The target is a winged helix-turn-helix transcriptional regulator from Halobacteria, or possibly one domain of it. The binder is an antibody Fv, numbered sequentially along each chain.

Target sequence: MNDGPEVAALAAVLEDDCARTILVATREDALSVSELADACGVSEPTVYRRLETLRERDLIEERTRFDADGHHHGVFTASVERVAFRIAADGVDVEIARRSSMADRFTDIVEGL

Starting design: VH: EVQLLESGGDLIQPGGSLRLSCAASGVTISSYDYSWVRQAPGKGLEWVSIIYTEGQTFYADSVKGRFTISRDNSKNTLYLQMHSLRAEDTAVYYCARPKILYIMDVWGKGTTVTVSS VL: DIVMTQSPSFLSASVGDRVTITCRASQGVDMYLAWYQQKPGKAPKLLIQAASVLASGVPSRFSGSGSGTEFTLTISSLQPEDFATYYCQQSGKLPWTFGQGTKVEIK

Predicted structure:
Amino acid sequence: MNDGPEVAALAAVLEDDCARTILVATREDALSVSELADACGVSEPTVYRRLETLRERDLIEERTRFDADGHHHGVFTASVERVAFRIAADGVDVEIARRSSMADRFTDIVEGL
Amino acid sequence: EVQLLESGGDLIQPGGSLRLSCAASGVTISSYDYSWVRQAPGKGLEWVSIIYTEGQTFYADSVKGRFTISRDNSKNTLYLQMHSLRAEDTAVYYCARPKILYIMDVWGKGTTVTVSS
Amino acid sequence: DIVMTQSPSFLSASVGDRVTITCRASQGVDMYLAWYQQKPGKAPKLLIQAASVLASGVPSRFSGSGSGTEFTLTISSLQPEDFATYYCQQSGKLPWTFGQGTKVEIK
Repeated sequence: MNDGPEVAALAAVLEDDCARTILVATREDALSVSELADACGVSEPTVYRRLETLRERDLIEERTRFDADGHHHGVFTASVERVAFRIAADGVDVEIARRSSMADRFTDIVEGL
Repeated sequence: EVQLLESGGDLIQPGGSLRLSCAASGVTISSYDYSWVRQAPGKGLEWVSIIYTEGQTFYADSVKGRFTISRDNSKNTLYLQMHSLRAEDTAVYYCARPKILYIMDVWGKGTTVTVSS
Repeated sequence: DIVMTQSPSFLSASVGDRVTITCRASQGVDMYLAWYQQKPGKAPKLLIQAASVLASGVPSRFSGSGSGTEFTLTISSLQPEDFATYYCQQSGKLPWTFGQGTKVEIK
């Protein structure tokens, strides 16, 4: 039950160098827009547009960080672990494996006991 | 498509209490931060409160101690519990969803609270 | 609190005019700035996000620029449907604050 537009949309997201850099850079670290702009070598508005695209597909999540002065700012972490494309008899399908949050992992452990 | 629909606005006397609801559709309410913003008749916009996905809540000084923001994930609904209402709380109350950099991309239609003096 | 000051408060212009509205923040807000359009009886509608990024579905005649403390909303060719009040808003520090609004009237 694959839809060509959905597969094409995910492929287009991952084709983008900046989007891939964001996902890799945020795998282990939570980074701000300015830190991601530095990592991608692009402007902050460009990073913003990529983050918006990634968020629409639930590939990234925003966490709030408060600094010593009480300002809050968004930091971003990848919420995806794996995107897999399969060639099947009826077309191409895609599977997304997402990373568990610490809260979700704790909940799963308690309920599994 | 994400939609937000407020309800619970009413005419109420000073000192009264009221609970506003914001029903979300097309989104799981626990996946995002949510905010209340109000607009007094003929006036500009005033931020009221936010609840973060992590559960922390913050309030404008004008409502702190009187208003409580909360959500019920099983009903996919955001609430604003208001106590000790004053005439200056008279406004249209909007719920809104902050997204990247806390910029509100989805707004409800608003619900009107009138506190008669 | 970060005070957001819009200029002008009122604007009257003809269809086709280039309209510029400015917003000044009393402290730096980086790119944590949005512009909203509000028509009478309606909720605010997001126009510009992150100071300069056009929101989905918004006509390309709208643009935003600036960073830090000085921001500008531009309508390159005013249309009759652009009659509205425009607000800037900072989201960089709680409490979030809005400019006082700029009412645009079409001649």

The target's site has a helical side, including Y48, E52 and R55, and a stretch of strands and loop running from E62 to F76. Each mutant is built on the best design so far, the current lead, and compared with it. All structures and binding effects here are computed, not measured.

Q: Heavy-chain Y32, in CDR-H1, rests against target R55. Does Y32D compromise predicted binding relative to the starting design?

A: Yes, it does. The aspartate forms a salt bridge with R55, but heavy-chain S31 loses its backbone hydrogen bond to that residue. A broad ring against the arginine seems to be worth more than an opposite charge.

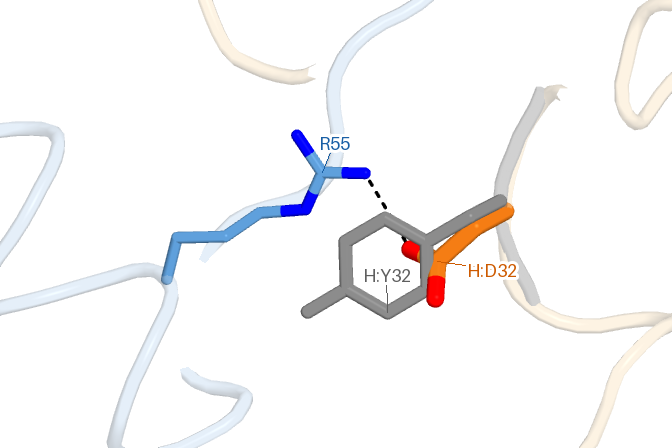
Heavy-chain Y32D beside target R55, with the old side chain in gray, the new one in orange and the target in blue. Throughout, dashed lines are the polar contacts of just the one model drawn; the discussion ignores those that don't recur across predictions.

Q: Heavy-chain S31 and K99 both contact target R55, while light-chain W96 leans on and hydrogen-bonds to target H72. If heavy-chain S31T/K99S and light-chain W96L were the only differences from the current lead, would predicted binding stay the same?

A: No, it would decrease. The mutant has no reliably modelled position on the target, so its contacts cannot show which swap is responsible.

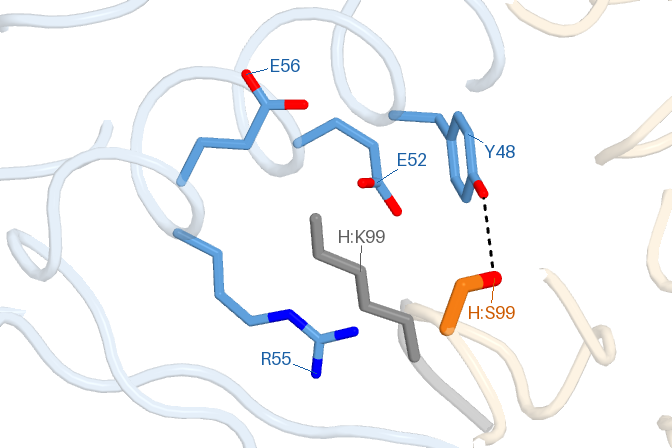
Heavy-chain K99S with target Y48, E52, R55 and E56.

Q: Heavy-chain Y32 lies against target R55. Light-chain Y32 touches target H73 and bonds to the G74 backbone, and the light-chain S91 backbone bonds to target H72. Is heavy-chain Y32L with light-chain Y32P/S91G predicted to be better, worse or equivalent?

A: Far worse, and its placement is uncertain. Two aromatic rings go at once, and proline and glycine could both reshape their loops, so there are several plausible causes.

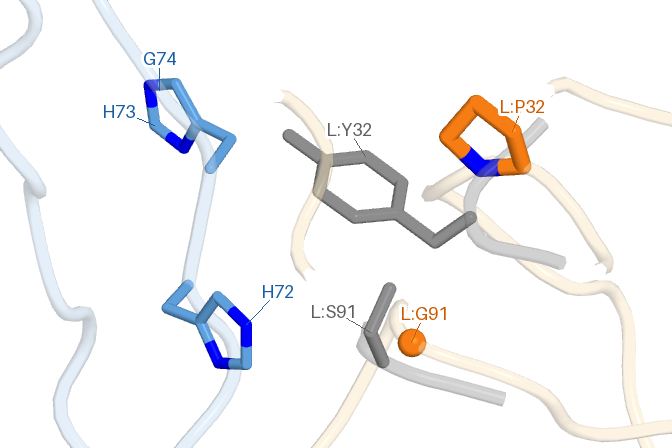
Light-chain Y32P/S91G with target H72, H73 and G74.

Q: In CDR-H2, heavy-chain E54 hydrogen-bonds to the target T64 backbone. Heavy-chain Q56 and light-chain L33 make no lasting target contact. How do heavy-chain E54Q/Q56R and light-chain L33F alter modelled recognition?

A: Recognition improves, and this mutant becomes the current lead. Q54 only grazes target R63 and D108, R56 brushes target F66, and F33 stays out of contact, while light-chain M31 picks up target Y48. A more positive CDR-H2 may suit this acidic target, but such light contacts explain little, and no swap can be credited alone.

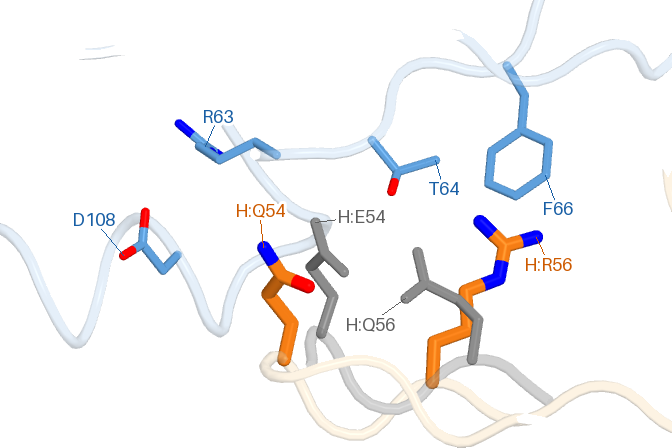
Heavy-chain E54Q/Q56R with target R63, T64, F66 and D108.

Q: Light-chain Q49, A50 and V53 all sit against target Y48. Framework residue Q49 also hydrogen-bonds to target Y48 and E52, and V53 reaches target P45 and R49. Would light-chain Q49H/A50I/V53F be preferred over the current lead for engaging the target?

A: No, the lead is predicted to bind better. H49 and I50 still meet Y48, but H49 lacks the bond to E52, and F53 touches only P45 and R49. Heavy-chain L101 also loses its backbone bond to target E62. The extra bulk may fit poorly around Y48.

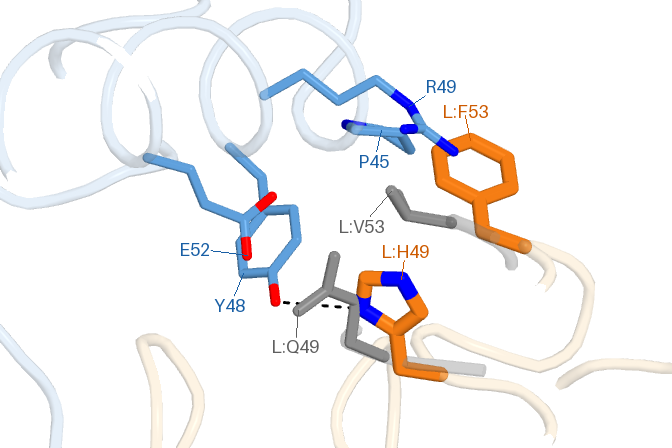
Light-chain Q49H/V53F with target P45, Y48, R49 and E52.

Q: Heavy-chain Y32 lays its ring against target R55. Does Y32H rate as positive, negative or null for predicted affinity?

A: Negative, most likely. Histidine keeps the contact and adds a hydrogen bond to R55, but heavy-chain K99 leaves R55 and moves its salt bridge from target E56 to E52. As with aspartate, a new polar interaction apparently fails to replace tyrosine's larger surface.

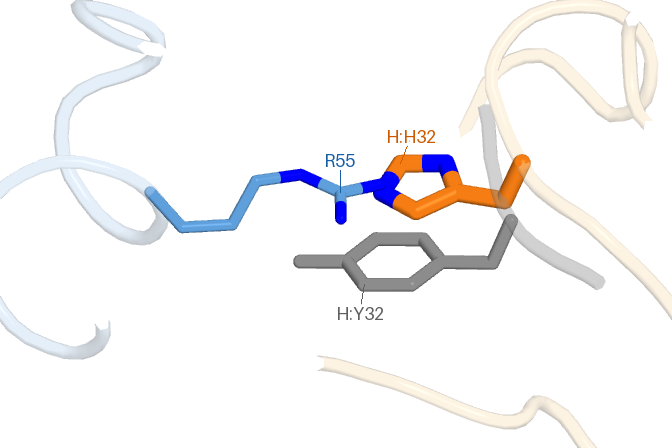
Heavy-chain Y32H with target R55.

Q: Heavy-chain S31 hydrogen-bonds to target R55 through its backbone. Does S31T compromise predicted binding?

A: No, it roughly matches the current lead, which stays in place. Threonine makes the same backbone bond, so its extra methyl group probably matters little.

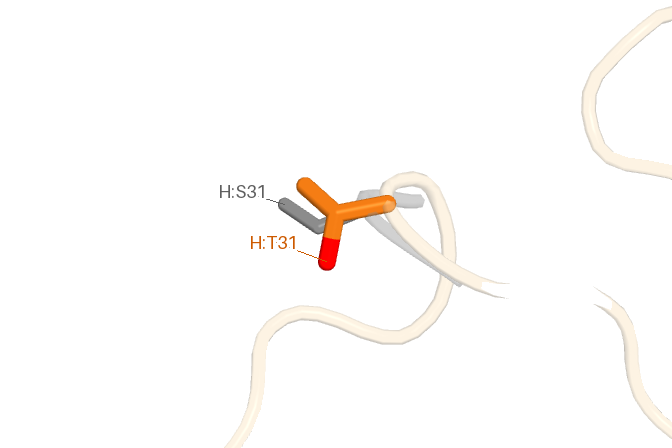
Heavy-chain S31T, with no target residue near enough to draw.

Q: Heavy-chain S31 and Y32 hold target R55, and light-chain G92 shares a backbone-to-backbone hydrogen bond with target H72. With heavy-chain S31G/Y32A and light-chain G92A, would predicted binding remain the same?

A: No, it would fall. Neither G31 nor A32 keeps a stable target contact, and A92 only skims target H71 and H72. Loosening both ends of the site is a likely cause, though their shares are unknown.

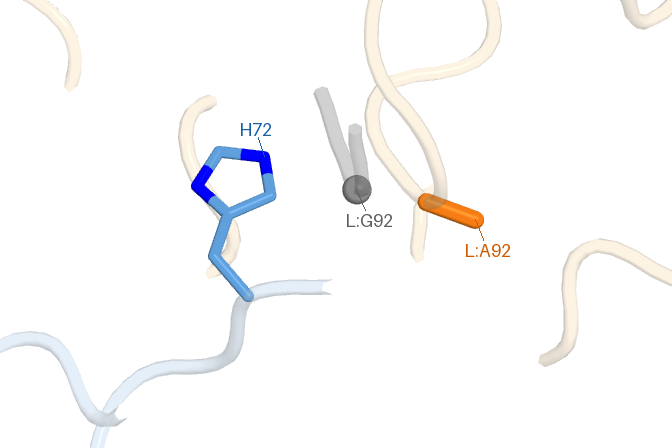
Light-chain G92A with target H72.

Q: Heavy-chain Y32 covers target R55, light-chain Y32 bonds to the target G74 backbone, and light-chain A50 meets target Y48. Is heavy-chain Y32S with light-chain Y32N/A50G expected to bind better, worse or equally well?

A: Worse. S32 hardly reaches R55, N32 has no steady partner, and G50 makes only faint contact with Y48. Each replacement is smaller and probably leaves a gap, which a new bond from the heavy-chain I100 backbone to Y48 does not offset.

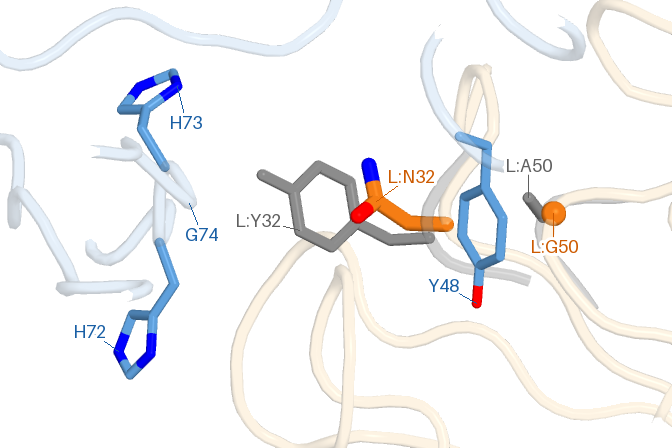
Light-chain Y32N/A50G with target Y48, H72, H73 and G74.

Q: In CDR-H3, heavy-chain K99 touches target R55 and pairs with E56, while heavy-chain I100 nestles among target Y48, L51, R55 and F76. Light-chain G92 bonds to the target H72 backbone. How do heavy-chain K99G/I100F and light-chain G92Y alter modelled recognition?

A: Recognition worsens sharply, leaving no trustworthy picture of the complex. Phenylalanine may overfill the space that isoleucine occupies, or tyrosine may crowd H72, but the swaps cannot be judged separately.

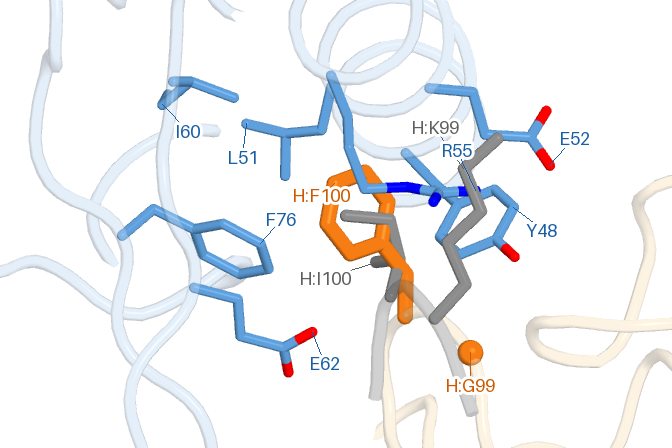
Heavy-chain K99G/I100F with target residues including Y48, L51, R55 and F76.

Q: Heavy-chain R56 brushes target F66, and heavy-chain L101 rests on target Y48 with its backbone bonded to target E62. Light-chain L54 has no steady target contact. Would heavy-chain R56F/L101I with light-chain L54E be preferred over the current lead?

A: No, the prediction favors the lead. F56 and E54 find no partner. I101 keeps Y48 but loses the E62 bond, and heavy-chain K99 and I100 slip off target R55. Isoleucine's branch near the backbone may shift CDR-H3, and the net move toward negative charge could also contribute.

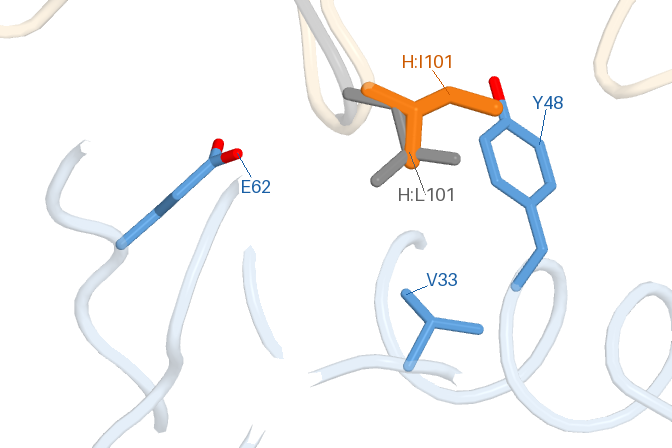
Heavy-chain L101I with target V33, Y48 and E62.

Q: Light-chain Y32, in CDR-L1, hydrogen-bonds to the target G74 backbone. Does Y32F rate as positive, negative or null for predicted affinity?

A: Strongly negative, most likely, and the antibody can no longer be placed with confidence. Only a hydroxyl group is removed, which suggests that its bond to G74 is an anchor. The poorer mutants with proline or asparagine here fit that reading.

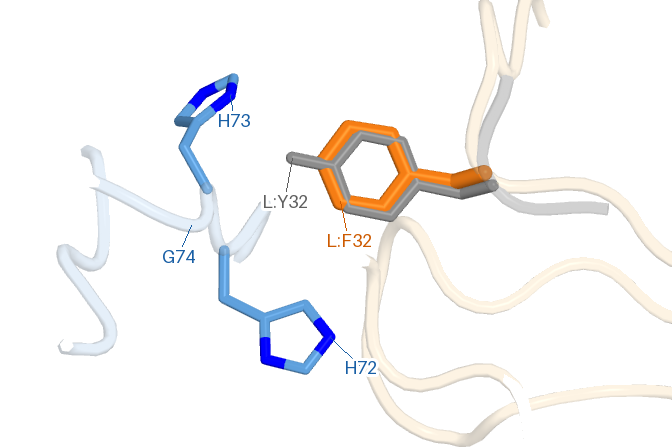
Light-chain Y32F with target H72, H73 and G74.

Q: Light-chain Q49 bonds to target Y48 and E52, while the light-chain S91 backbone and W96 both bond to target H72. Does light-chain Q49Y/S91N/W96S compromise predicted binding?

A: Yes, it does. N91 preserves the backbone bond, but S96 falls out of contact, and Y49 engages E52 while giving up Y48. Heavy-chain S31 also loses its bond to target R55. Glutamine's ability to bridge Y48 and E52 may matter, since histidine and tyrosine each keep only one, though neither is tested alone.

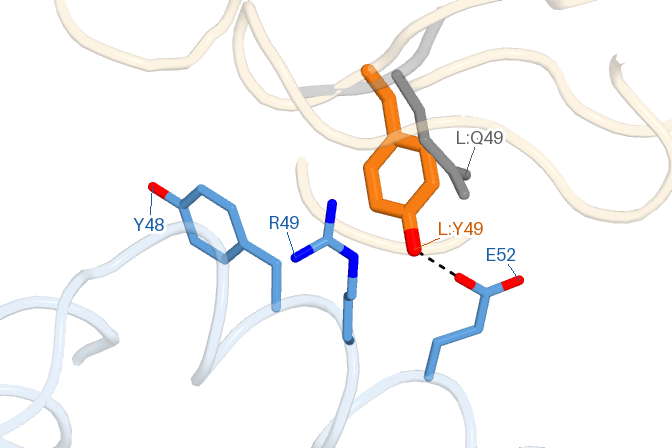
Light-chain Q49Y with target Y48, R49 and E52.

Q: Heavy-chain P98, near the base of CDR-H3, has no lasting target contact. If P98G were the only difference from the current lead, would predicted binding remain the same?

A: No, it would increase, and P98G is carried forward. Glycine makes no steady contact either. Heavy-chain Q54 gains target F66 and a bond to the T64 backbone, while heavy-chain K99 and Y102 shed some contacts. That mixed picture does not explain the gain, but a freer backbone may let the loop settle better.

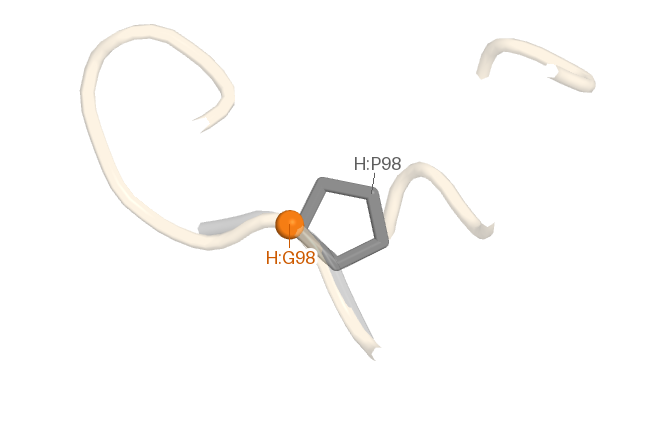
Heavy-chain P98G, with no target residue near enough to draw.

Q: In the current lead, heavy-chain F58 lies against target F66 and H72, heavy-chain K99 forms salt bridges with target E52 and E56, and light-chain W96 no longer has a steady target contact. Is heavy-chain F58Y/K99S with light-chain W96L predicted to be better, worse or equivalent?

A: Better, and all three swaps are kept. Y58 retains F66, S99 grazes target R55 and E62, and L96 just reaches H72. Heavy-chain I100 gains target E52, and heavy-chain Y102 recovers target E62 and G74. Closer CDR-H3 packing may outweigh the lost salt bridges. K99S and W96L also appear in an earlier, poorer mutant, so their effect seems to depend on the surrounding sequence.

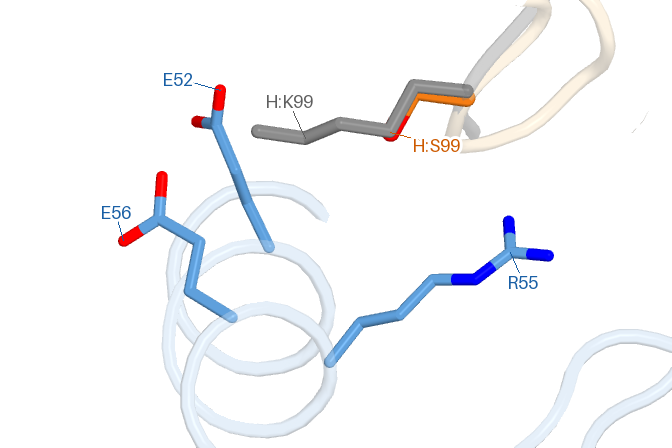
Heavy-chain K99S with target E52, R55 and E56.

This mutant is the best overall, carrying heavy-chain E54Q/Q56R/F58Y/P98G/K99S and light-chain L33F/W96L. It is predicted to bind far better than the starting design, with a confidently modelled interface.

Final design: VH: EVQLLESGGDLIQPGGSLRLSCAASGVTISSYDYSWVRQAPGKGLEWVSIIYTQGRTYYADSVKGRFTISRDNSKNTLYLQMHSLRAEDTAVYYCARGSILYIMDVWGKGTTVTVSS VL: DIVMTQSPSFLSASVGDRVTITCRASQGVDMYFAWYQQKPGKAPKLLIQAASVLASGVPSRFSGSGSGTEFTLTISSLQPEDFATYYCQQSGKLPLTFGQGTKVEIK

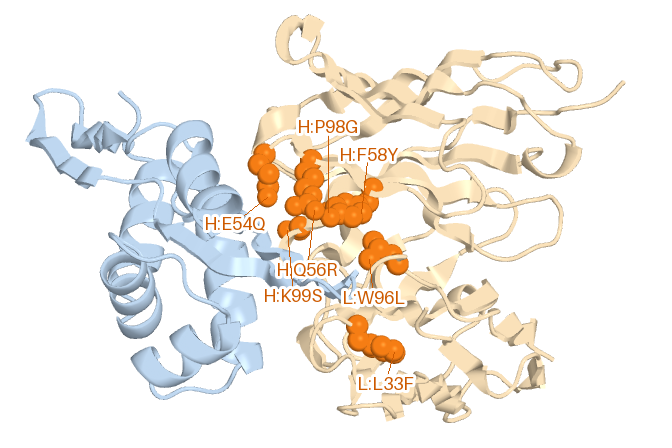
The final complex, with the target in pale blue, the binder in pale orange and the side chains changed from the start as orange spheres.

On the target's helical side, the predictions favor aliphatic heavy-chain I100 and L101 against Y48 and F76, and a tyrosine at heavy-chain 32 against R55. Light-chain Q49 bridges target Y48 and E52, with compact A50 and V53 alongside.

Along the strands, the predictions favor tyrosine at light-chain 32, its hydroxyl available to the target G74 backbone. Heavy-chain Y52 and Y102, never swapped, cover target T64 and H72, heavy-chain R56 and Y58 meet target F66, and the light-chain CDR-L3 backbone bonds to target G70 and H72. Glycine is favored over proline at heavy-chain 98, and either serine or threonine suits heavy-chain 31.

The predictions argue against replacing either Y32 and, less firmly because those swaps come in groups, against adding bulk around target Y48. They also discourage trading good packing for a salt bridge or an extra hydrogen bond.